The starting design was an antibody Fv, with a heavy chain (HC) and a light chain (LC), modelled against a patch of loops and strands on a DUF2190 family protein.

Target: MAKNQRYTHNRHISLTAPAGGAVSGNPYKIGQYVGVAQTSAAAGEKFTLWLDGSYDLTVTGTLTEGQAVYITGANALTATATGNYPFGVANAAKGTGSGVVEVAPFGKITNTAAL

Starting design: VH: QVQLQESGPGLVAPSQSLSITCTVSGFSLTDKTVNWVRQPPGKGLEWLGMILSNGNPLYNSALKSRLSISKDNSKSQVFLKMNSLHTDDTARYYCARSYIVGMAYWGQGTTVTVSS VL: DIVLTQSPASLSASVGETVTITCRASGNIRKYLAWYQQKQGKSPQLLVYYADNLADGVPSRFSGSGSGTQYSLKINSLQPDDFGSYYCQHTHSSYTFGGGTKLEIK

This is the structural model for those sequences.
Amino acid sequence: MAKNQRYTHNRHISLTAPAGGAVSGNPYKIGQYVGVAQTSAAAGEKFTLWLDGSYDLTVTGTLTEGQAVYITGANALTATATGNYPFGVANAAKGTGSGVVEVAPFGKITNTAAL
Amino acid sequence: QVQLQESGPGLVAPSQSLSITCTVSGFSLTDKTVNWVRQPPGKGLEWLGMILSNGNPLYNSALKSRLSISKDNSKSQVFLKMNSLHTDDTARYYCARSYIVGMAYWGQGTTVTVSS
Amino acid sequence: DIVLTQSPASLSASVGETVTITCRASGNIRKYLAWYQQKQGKSPQLLVYYADNLADGVPSRFSGSGSGTQYSLKINSLQPDDFGSYYCQHTHSSYTFGGGTKLEIK
Repeated sequence: MAKNQRYTHNRHISLTAPAGGAVSGNPYKIGQYVGVAQTSAAAGEKFTLWLDGSYDLTVTGTLTEGQAVYITGANALTATATGNYPFGVANAAKGTGSGVVEVAPFGKITNTAAL
Repeated sequence: QVQLQESGPGLVAPSQSLSITCTVSGFSLTDKTVNWVRQPPGKGLEWLGMILSNGNPLYNSALKSRLSISKDNSKSQVFLKMNSLHTDDTARYYCARSYIVGMAYWGQGTTVTVSS
Repeated sequence: DIVLTQSPASLSASVGETVTITCRASGNIRKYLAWYQQKQGKSPQLLVYYADNLADGVPSRFSGSGSGTQYSLKINSLQPDDFGSYYCQHTHSSYTFGGGTKLEIK
């Protein structure tokens, strides 16, 4: 065990809610963290973001099992890669349009939008 | 027990600057976000901006060039400054603490009249 | 820039009636919408947050609904204390208020 270890696991983290606030159960990108809010908070106030597991989330666009899910600057989930940031993986297929699908967030990403 | 109170100049001449202070109690400014909202006489509400708990301000884009929001955490005070006043800036000015979505705790407001 | 359009701008109703006020957004605001009541000469009071959650102490005869671009505030069994102005506000991308709805006693 490293002497400087703070926690053995980092499944969730306290972060600052974005403009618009954070609502429990919604997906968020905070810098290089992507995950699902456990708690709600006003903009600029601390909330808890879960970085792992899987969640039933609303996603726009067609998905196949194992396909990457992306997050927009407004924290909406989409199958569209271009101009959006990686969020996680669809654990099941979904048809066209907006609908609920099980998504597993990546937790930590490179802060590079897909081309 | 959460309270916000605005204090302002009342009457200000055009082209000059407005300064309003929001004094808060029952919470710490290091933990909570405070907004500024105005209401011209007989008209609707207009959001001016906010100061986040970390001290970073956000502004209404239409007014950003004229606004400055700051705070003093140790004095429990939030400050609104607006430059280059017009008669159209006559309004009741409120400070309000953010909620999850929207604002749950409001001051009583202070009336500012911009007139020669 | 997302604009909120409230309708109607004014409304007359009697005590005991049910009224509905609408707020339409020019783009999807994903339920990041609040409703406020403002009585004459008073500060606004939060009624509803995140489209359909009642704020603490708000009577259950108030309800919010909607998603996407269409939102509503419903007031069942109007009471004398319910007359005043009502505003919607989104916090999705900016903090824009709707133009307001004045609810008057008939």

All structures and effects came from comparing computed models, not from measurement. Residues are numbered sequentially along each chain, not by an antibody scheme.

HC Thr33, Leu52 and Ser53 lay along the target's Ala43 to Glu45, while HC Ile100 rested on target Ser40. LC Tyr32 and Tyr50 both leaned on target Val23 and hydrogen-bonded to target Tyr28 and Asn26, respectively. LC Arg30 bonded to the target backbone at Ala74 and Asn75, and LC Tyr95 did so at Gly20. Each candidate was built on the best design so far, called the template.

## Candidate 1: HC Y99R, LC Y50F

Put simply, HC Y99R with LC Y50F was predicted to make the binder stick far less tightly. HC Tyr99 had only grazed target Ala42, whereas LC Tyr50 had hydrogen-bonded to target Asn26. Phenylalanine lacks tyrosine's hydroxyl, and arginine brings a positive charge. The candidate could not be placed reliably on the target, so the cause remained open.

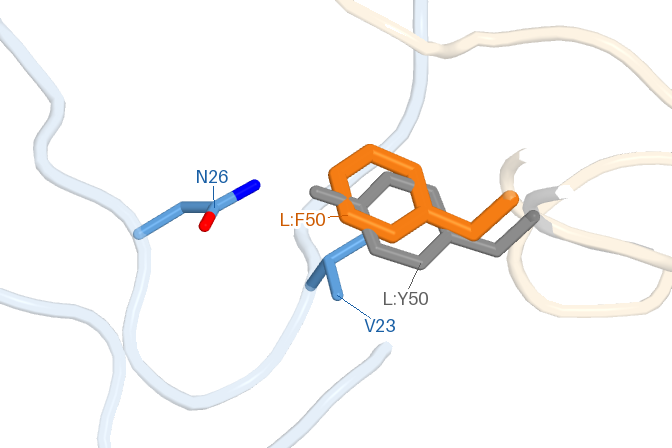
LC Y50F beside target Val23 and Asn26, with the old side chain gray, the new one orange and target residues blue. Each close-up shows one of several predicted models, with close polar atoms joined by dashes; some don't hold up in repeat predictions, and the text doesn't count them.

## Candidate 2: LC Y32R

Computationally, the binder carrying LC Y32R bound much less favorably than the template. Tyrosine had both covered target Val23 and hydrogen-bonded to target Tyr28. No trustworthy arrangement emerged for arginine, but a flexible, charged chain was plausibly a poor substitute for a flat ring with a polar tip.

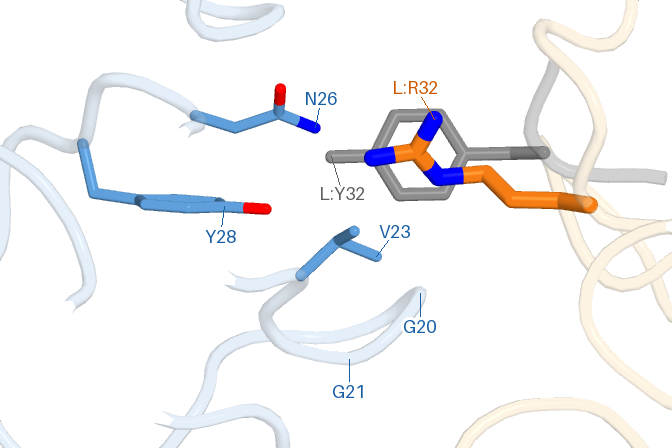
LC Y32R with target Gly20, Gly21, Val23, Asn26 and Tyr28.

## Candidate 3: HC Y99N, LC Y95E

The predicted outcome of HC Y99N with LC Y95E was a large loss of binding. HC Tyr99 had made little contact, while LC Tyr95 had bonded to the backbone of target Gly20. Charged glutamate cannot donate a hydrogen bond as tyrosine can, which may have mattered, but the complex was too uncertain to show new contacts.

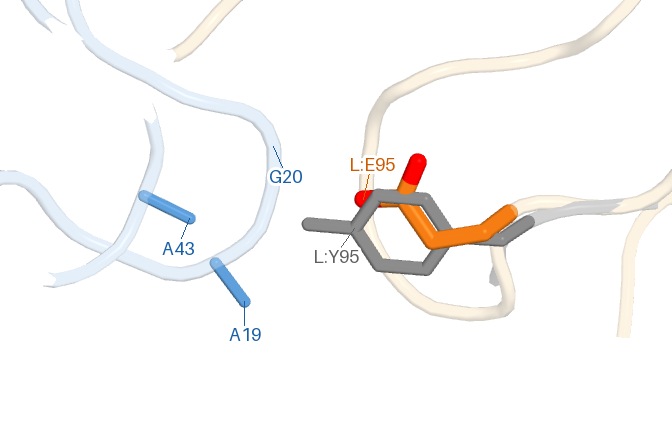
LC Y95E laid onto the earlier design's pose, near target Ala19, Gly20 and Ala43.

## Candidate 4: HC Y99G, LC Y32L

Compared with the template, the binder carrying HC Y99G and LC Y32L showed a loss of predicted affinity. HC Gly99 stayed marginal to the interface. LC Leu32 only brushed target Val23 and offered no hydrogen bond to target Tyr28. Elsewhere, the HC gained packing on target Ala19, Ala41 and Ala43, but other contacts lapsed, including the bond from HC Thr33 to target Glu45. Removing LC Tyr32 was a likely contributor, though the two substitutions were not separated.

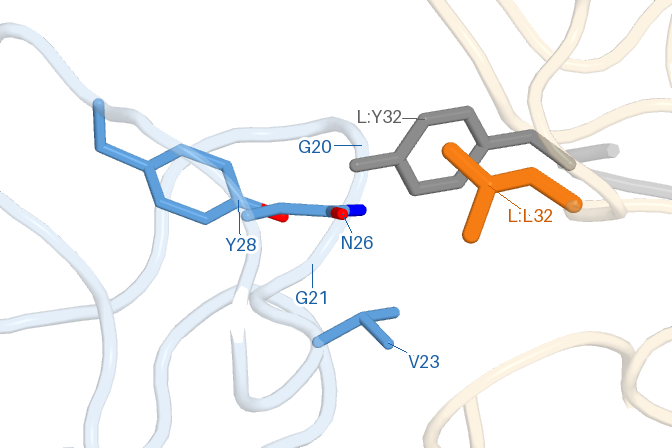
LC Y32L among target Gly20, Gly21, Val23, Asn26 and Tyr28.

## Candidate 5: LC R30I, LC Y50L

Adding LC R30I and Y50L made modelled binding far weaker. The arginine had bonded to the target backbone at Ala74 and Asn75, and the tyrosine to target Asn26. Neither aliphatic replacement can form side-chain hydrogen bonds, and perhaps neither offered enough packing in exchange. Without a dependable structure, that remained conjecture.

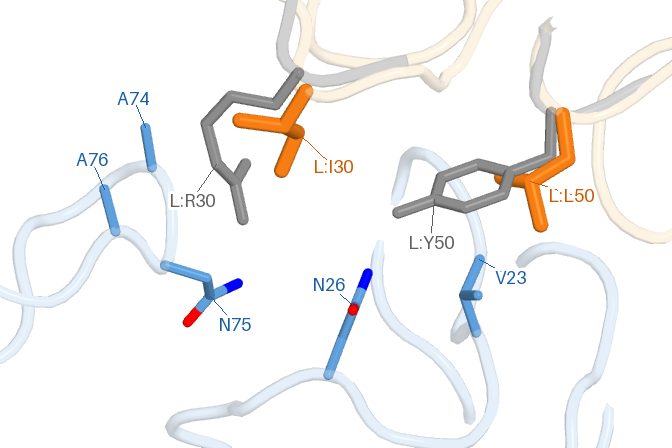
LC R30I and Y50L with target Val23, Asn26, Ala74, Asn75 and Ala76.

## Candidate 6: LC R30Y

LC R30Y was evaluated for its effect on binding, and the prediction was favorable. Arginine's hydrogen bonds to the target backbone disappeared. Tyrosine kept the packing against target Ala76 and extended it to Ala74, suggesting that a broad ring suited these small nonpolar residues better than a charged chain did. This candidate became the template.

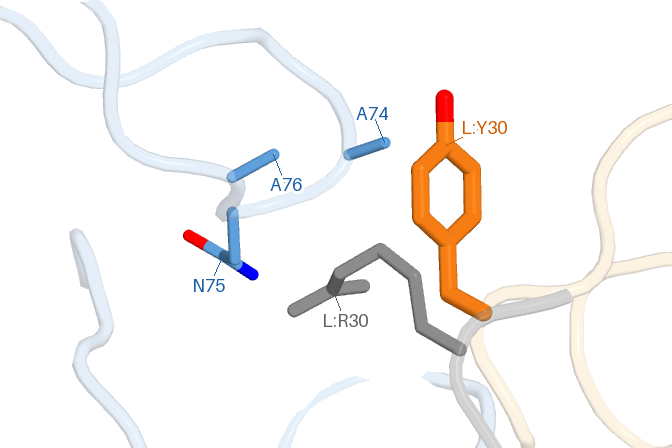
LC R30Y beside target Ala74, Asn75 and Ala76.

## Candidate 7: LC Y32M, LC Y50W

In short, LC Y32M with Y50W was expected to leave the binder holding far less tightly. In the template, LC Tyr32 lay against target Gly20 and bonded to target Tyr28, while LC Tyr50 engaged target Val23 and Asn26. The candidate had no credible placement. Losing the ring and hydroxyl at one position, or adding bulk at the other, could each have contributed.

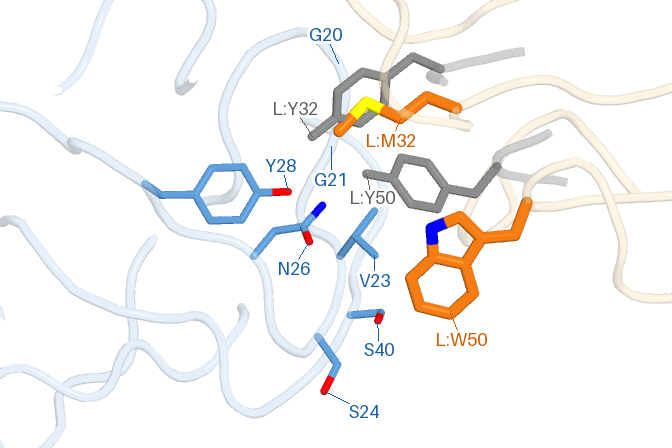
LC Y32M and Y50W with target residues including Gly20, Val23, Asn26 and Tyr28.

## Candidate 8: HC I100K, LC Y50D

In the computation, the binder carrying HC I100K and LC Y50D bound more favorably than the template. Lysine preserved isoleucine's packing on target Ser40 and added a hydrogen bond to its backbone, as a long chain with a polar end can. Aspartate still touched target Val23 but bonded to Ser40 instead of Asn26.

Nearby, LC Tyr30 gave up packing on target Ala74 and gained a backbone hydrogen bond to target Asn26, and LC Tyr32 settled against target Gly21 and Val23. The two new bonds at Ser40 offered a plausible explanation, although neither substitution could be credited alone. Both were carried forward.

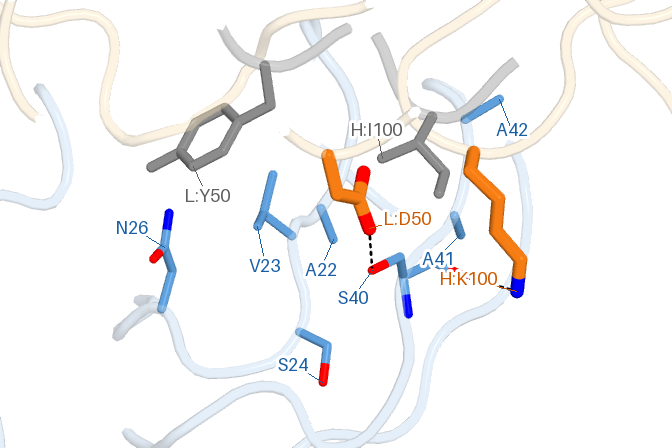
HC I100K and LC Y50D with target residues including Val23, Asn26 and Ser40.

## Candidate 9: LC Y30D, LC Y95G

The computed result of LC Y30D with Y95G was a steep loss of binding. LC Asp30 kept the backbone bond to target Asn26, which needs no particular side chain, but no longer lay against target Ala76. LC Gly95 made no lasting contact where tyrosine had both touched and bonded to target Gly20. Removing two rings probably left too little surface to meet these small target residues.

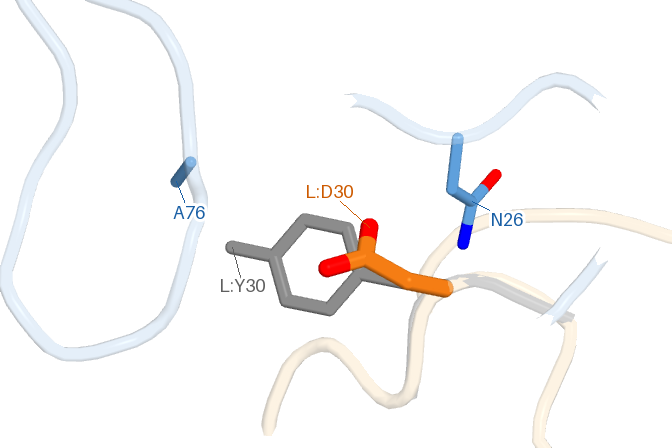
LC Y30D near target Asn26 and Ala76.

## Candidate 10: HC L52V, LC H92Y

Relative to the template, the binder carrying HC L52V and LC H92Y showed a gain in predicted affinity. Valine fitted against target Ala43 and Gly44, where leucine had met only Ala43. Histidine had scarcely reached target Ala74, but the longer tyrosine hydrogen-bonded to its backbone. HC Met50 also gained packing on target Ala43, and LC Tyr95 moved its bond from the backbone of target Gly20 to that of Ala19. Closer fit and longer reach may both have helped, and the pair entered the template.

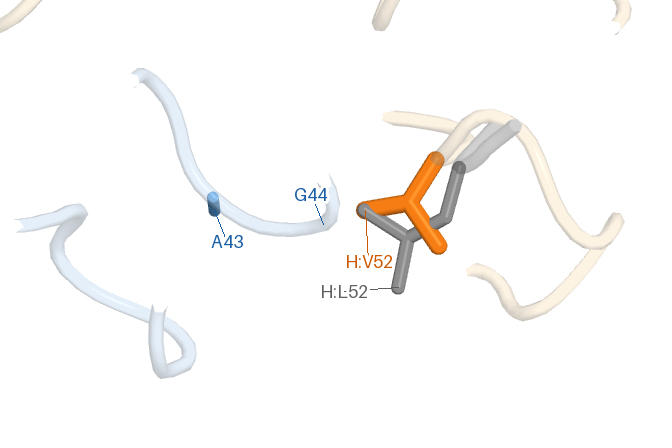
HC L52V beside target Ala43 and Gly44.

## Candidate 11: LC Y32F, LC D50N

Adding LC Y32F and D50N was predicted to weaken binding greatly. LC Tyr32 by then bonded to target Tyr28 and the backbone of target Gly21, and phenylalanine has no hydroxyl for such bonds. Asparagine kept the shape of LC Asp50, the partner of target Ser40, but removed its charge. No reliable complex emerged, so the contribution of each seemingly mild change was unresolved.

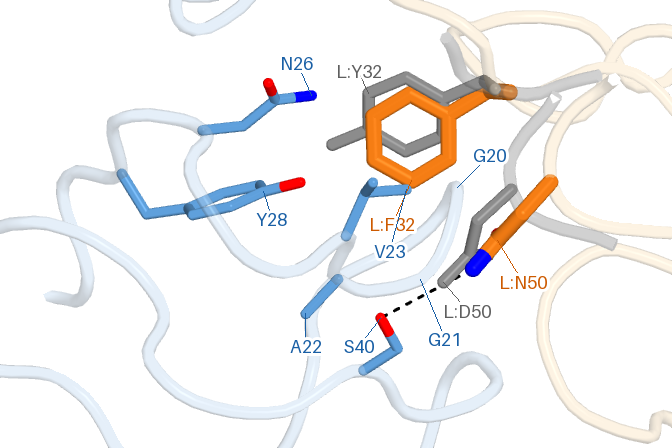
LC Y32F and D50N with target residues including Gly21, Val23, Tyr28 and Ser40.

## Candidate 12: LC Y92N

LC Y92N was assessed for its effect on binding, and the computed verdict was strongly unfavorable. Asparagine rested on target Gly20 and made no bond to the backbone of target Ala74, presumably being too short. HC Lys100 exchanged its bond to target Ser40 for a backbone bond with Ala42, and HC Met50 and LC Tyr32 each lost some packing. This single substitution showed the value of tyrosine over asparagine here, with effects reaching both chains.

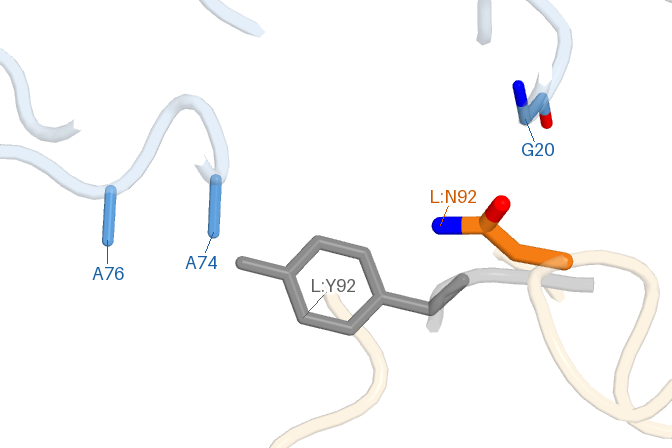
LC Y92N with target Gly20, Ala74 and Ala76.

## Candidate 13: LC Y30L, LC T91E

Simply stated, LC Y30L with T91E made the modelled binder stick far less tightly. Leucine retained the backbone bond to target Asn26 but lost the packing on Ala76. Threonine had nestled against target Gly20 and bonded to its backbone, whereas the longer, charged glutamate hardly met it. HC Met50 and Val52 also lost their packing on target Ala43. The penalty may have reflected several of these losses together.

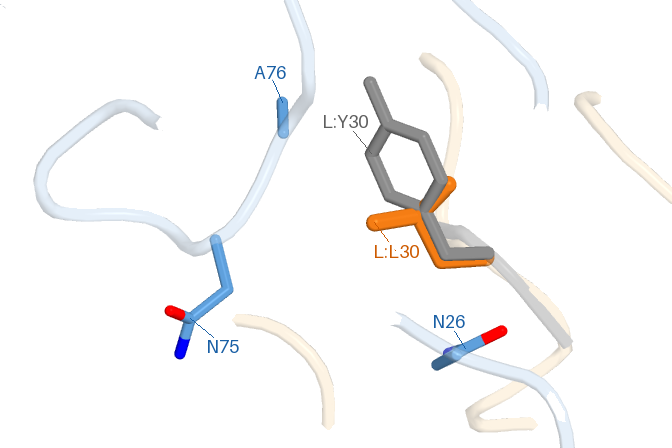
LC Y30L near target Asn26, Asn75 and Ala76.

## Candidate 14: HC S53R, LC K31R

Computationally, the binder carrying HC S53R and LC K31R bound comparably to the template. HC Arg53 kept serine's bond to the backbone of target Gly44 and added packing on Glu45, but brought its positive charge close to target Lys46. LC Arg31, like the lysine before it, only skimmed target Val23. LC Tyr30 lost its packing on target Ala76 without evident net cost. Neither substitution was kept.

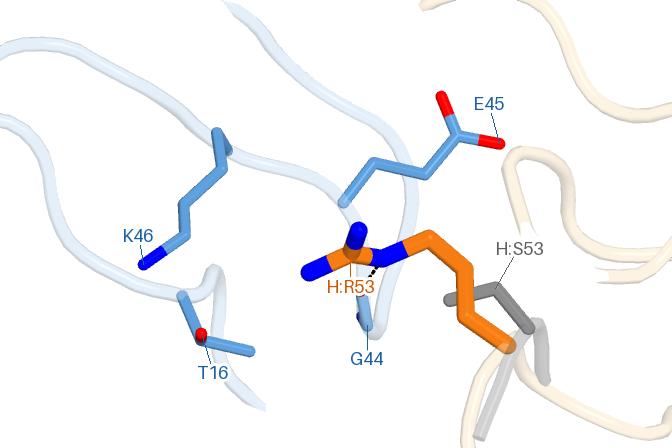
HC S53R with target Thr16, Gly44, Glu45 and Lys46.

## Candidate 15: HC S53R

The predicted outcome of HC S53R alone was no real change in binding. Arginine again preserved the bond to target Gly44 and lay against Gly44 and Glu45, while HC Val52 lost its packing on target Ala43. Repulsion from target Lys46 may have offset the added contact. The template kept its serine.

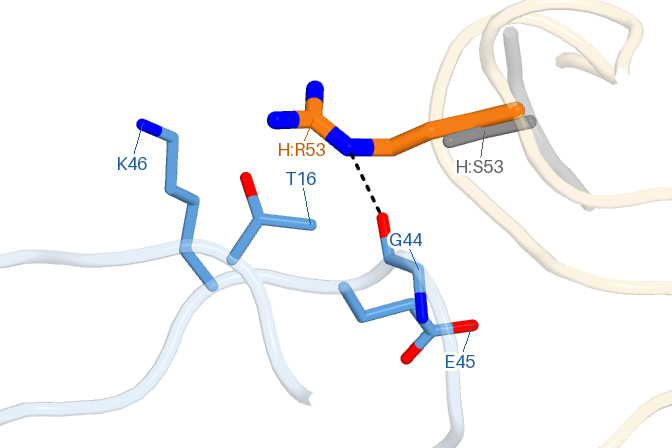
HC S53R alone, beside target Thr16, Gly44, Glu45 and Lys46.

## The final design and the target's preferences

The best design was candidate 10: VH: QVQLQESGPGLVAPSQSLSITCTVSGFSLTDKTVNWVRQPPGKGLEWLGMIVSNGNPLYNSALKSRLSISKDNSKSQVFLKMNSLHTDDTARYYCARSYKVGMAYWGQGTTVTVSS VL: DIVLTQSPASLSASVGETVTITCRASGNIYKYLAWYQQKQGKSPQLLVYDADNLADGVPSRFSGSGSGTQYSLKINSLQPDDFGSYYCQHTYSSYTFGGGTKLEIK

It carried HC L52V and I100K with LC R30Y, Y50D and H92Y. Its interface was modelled with confidence, and its predicted binding was far better than that of the starting design.

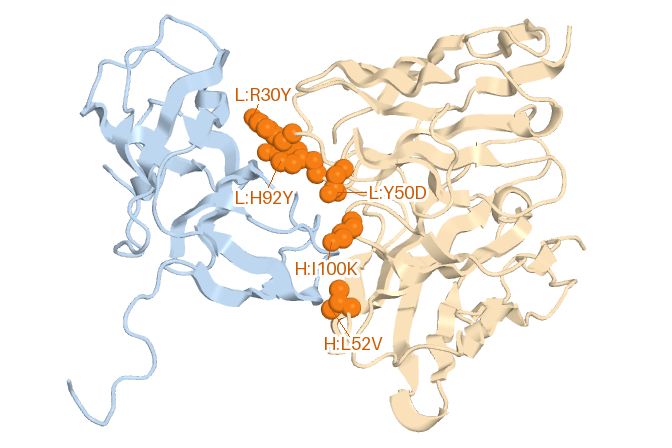
The whole final complex, with the target pale blue, the binder pale orange and the side chains that differ from the start as orange spheres.

This site was rich in alanine and glycine, whose small size leaves backbone accessible, and the predictions favored side chains that combined close packing with hydrogen bonding. On the LC, they favored tyrosine at four positions: 30 against target Ala76, 32 among target Gly20, Gly21, Val23 and Tyr28, 92 reaching the backbone of target Ala74, and 95 at target Ala19 and Gly20. Single substitutions supported the first three, while LC Tyr95 and the small, polar LC Thr91 were changed only alongside other residues.

At target Ser40, the predictions favored a long hydrogen-bond donor, HC Lys100, together with a short acceptor, LC Asp50. Along target Ala43 to Glu45, the favored design packed with nonpolar HC Met50 and Val52 and hydrogen-bonded through the small HC Thr33 and Ser53, where swapping the serine for arginine brought no benefit.

The changes to avoid, by these predictions, were replacing LC Tyr32, shortening LC Tyr92, and trading the rings at LC positions 30 and 95 for small, aliphatic or acidic side chains.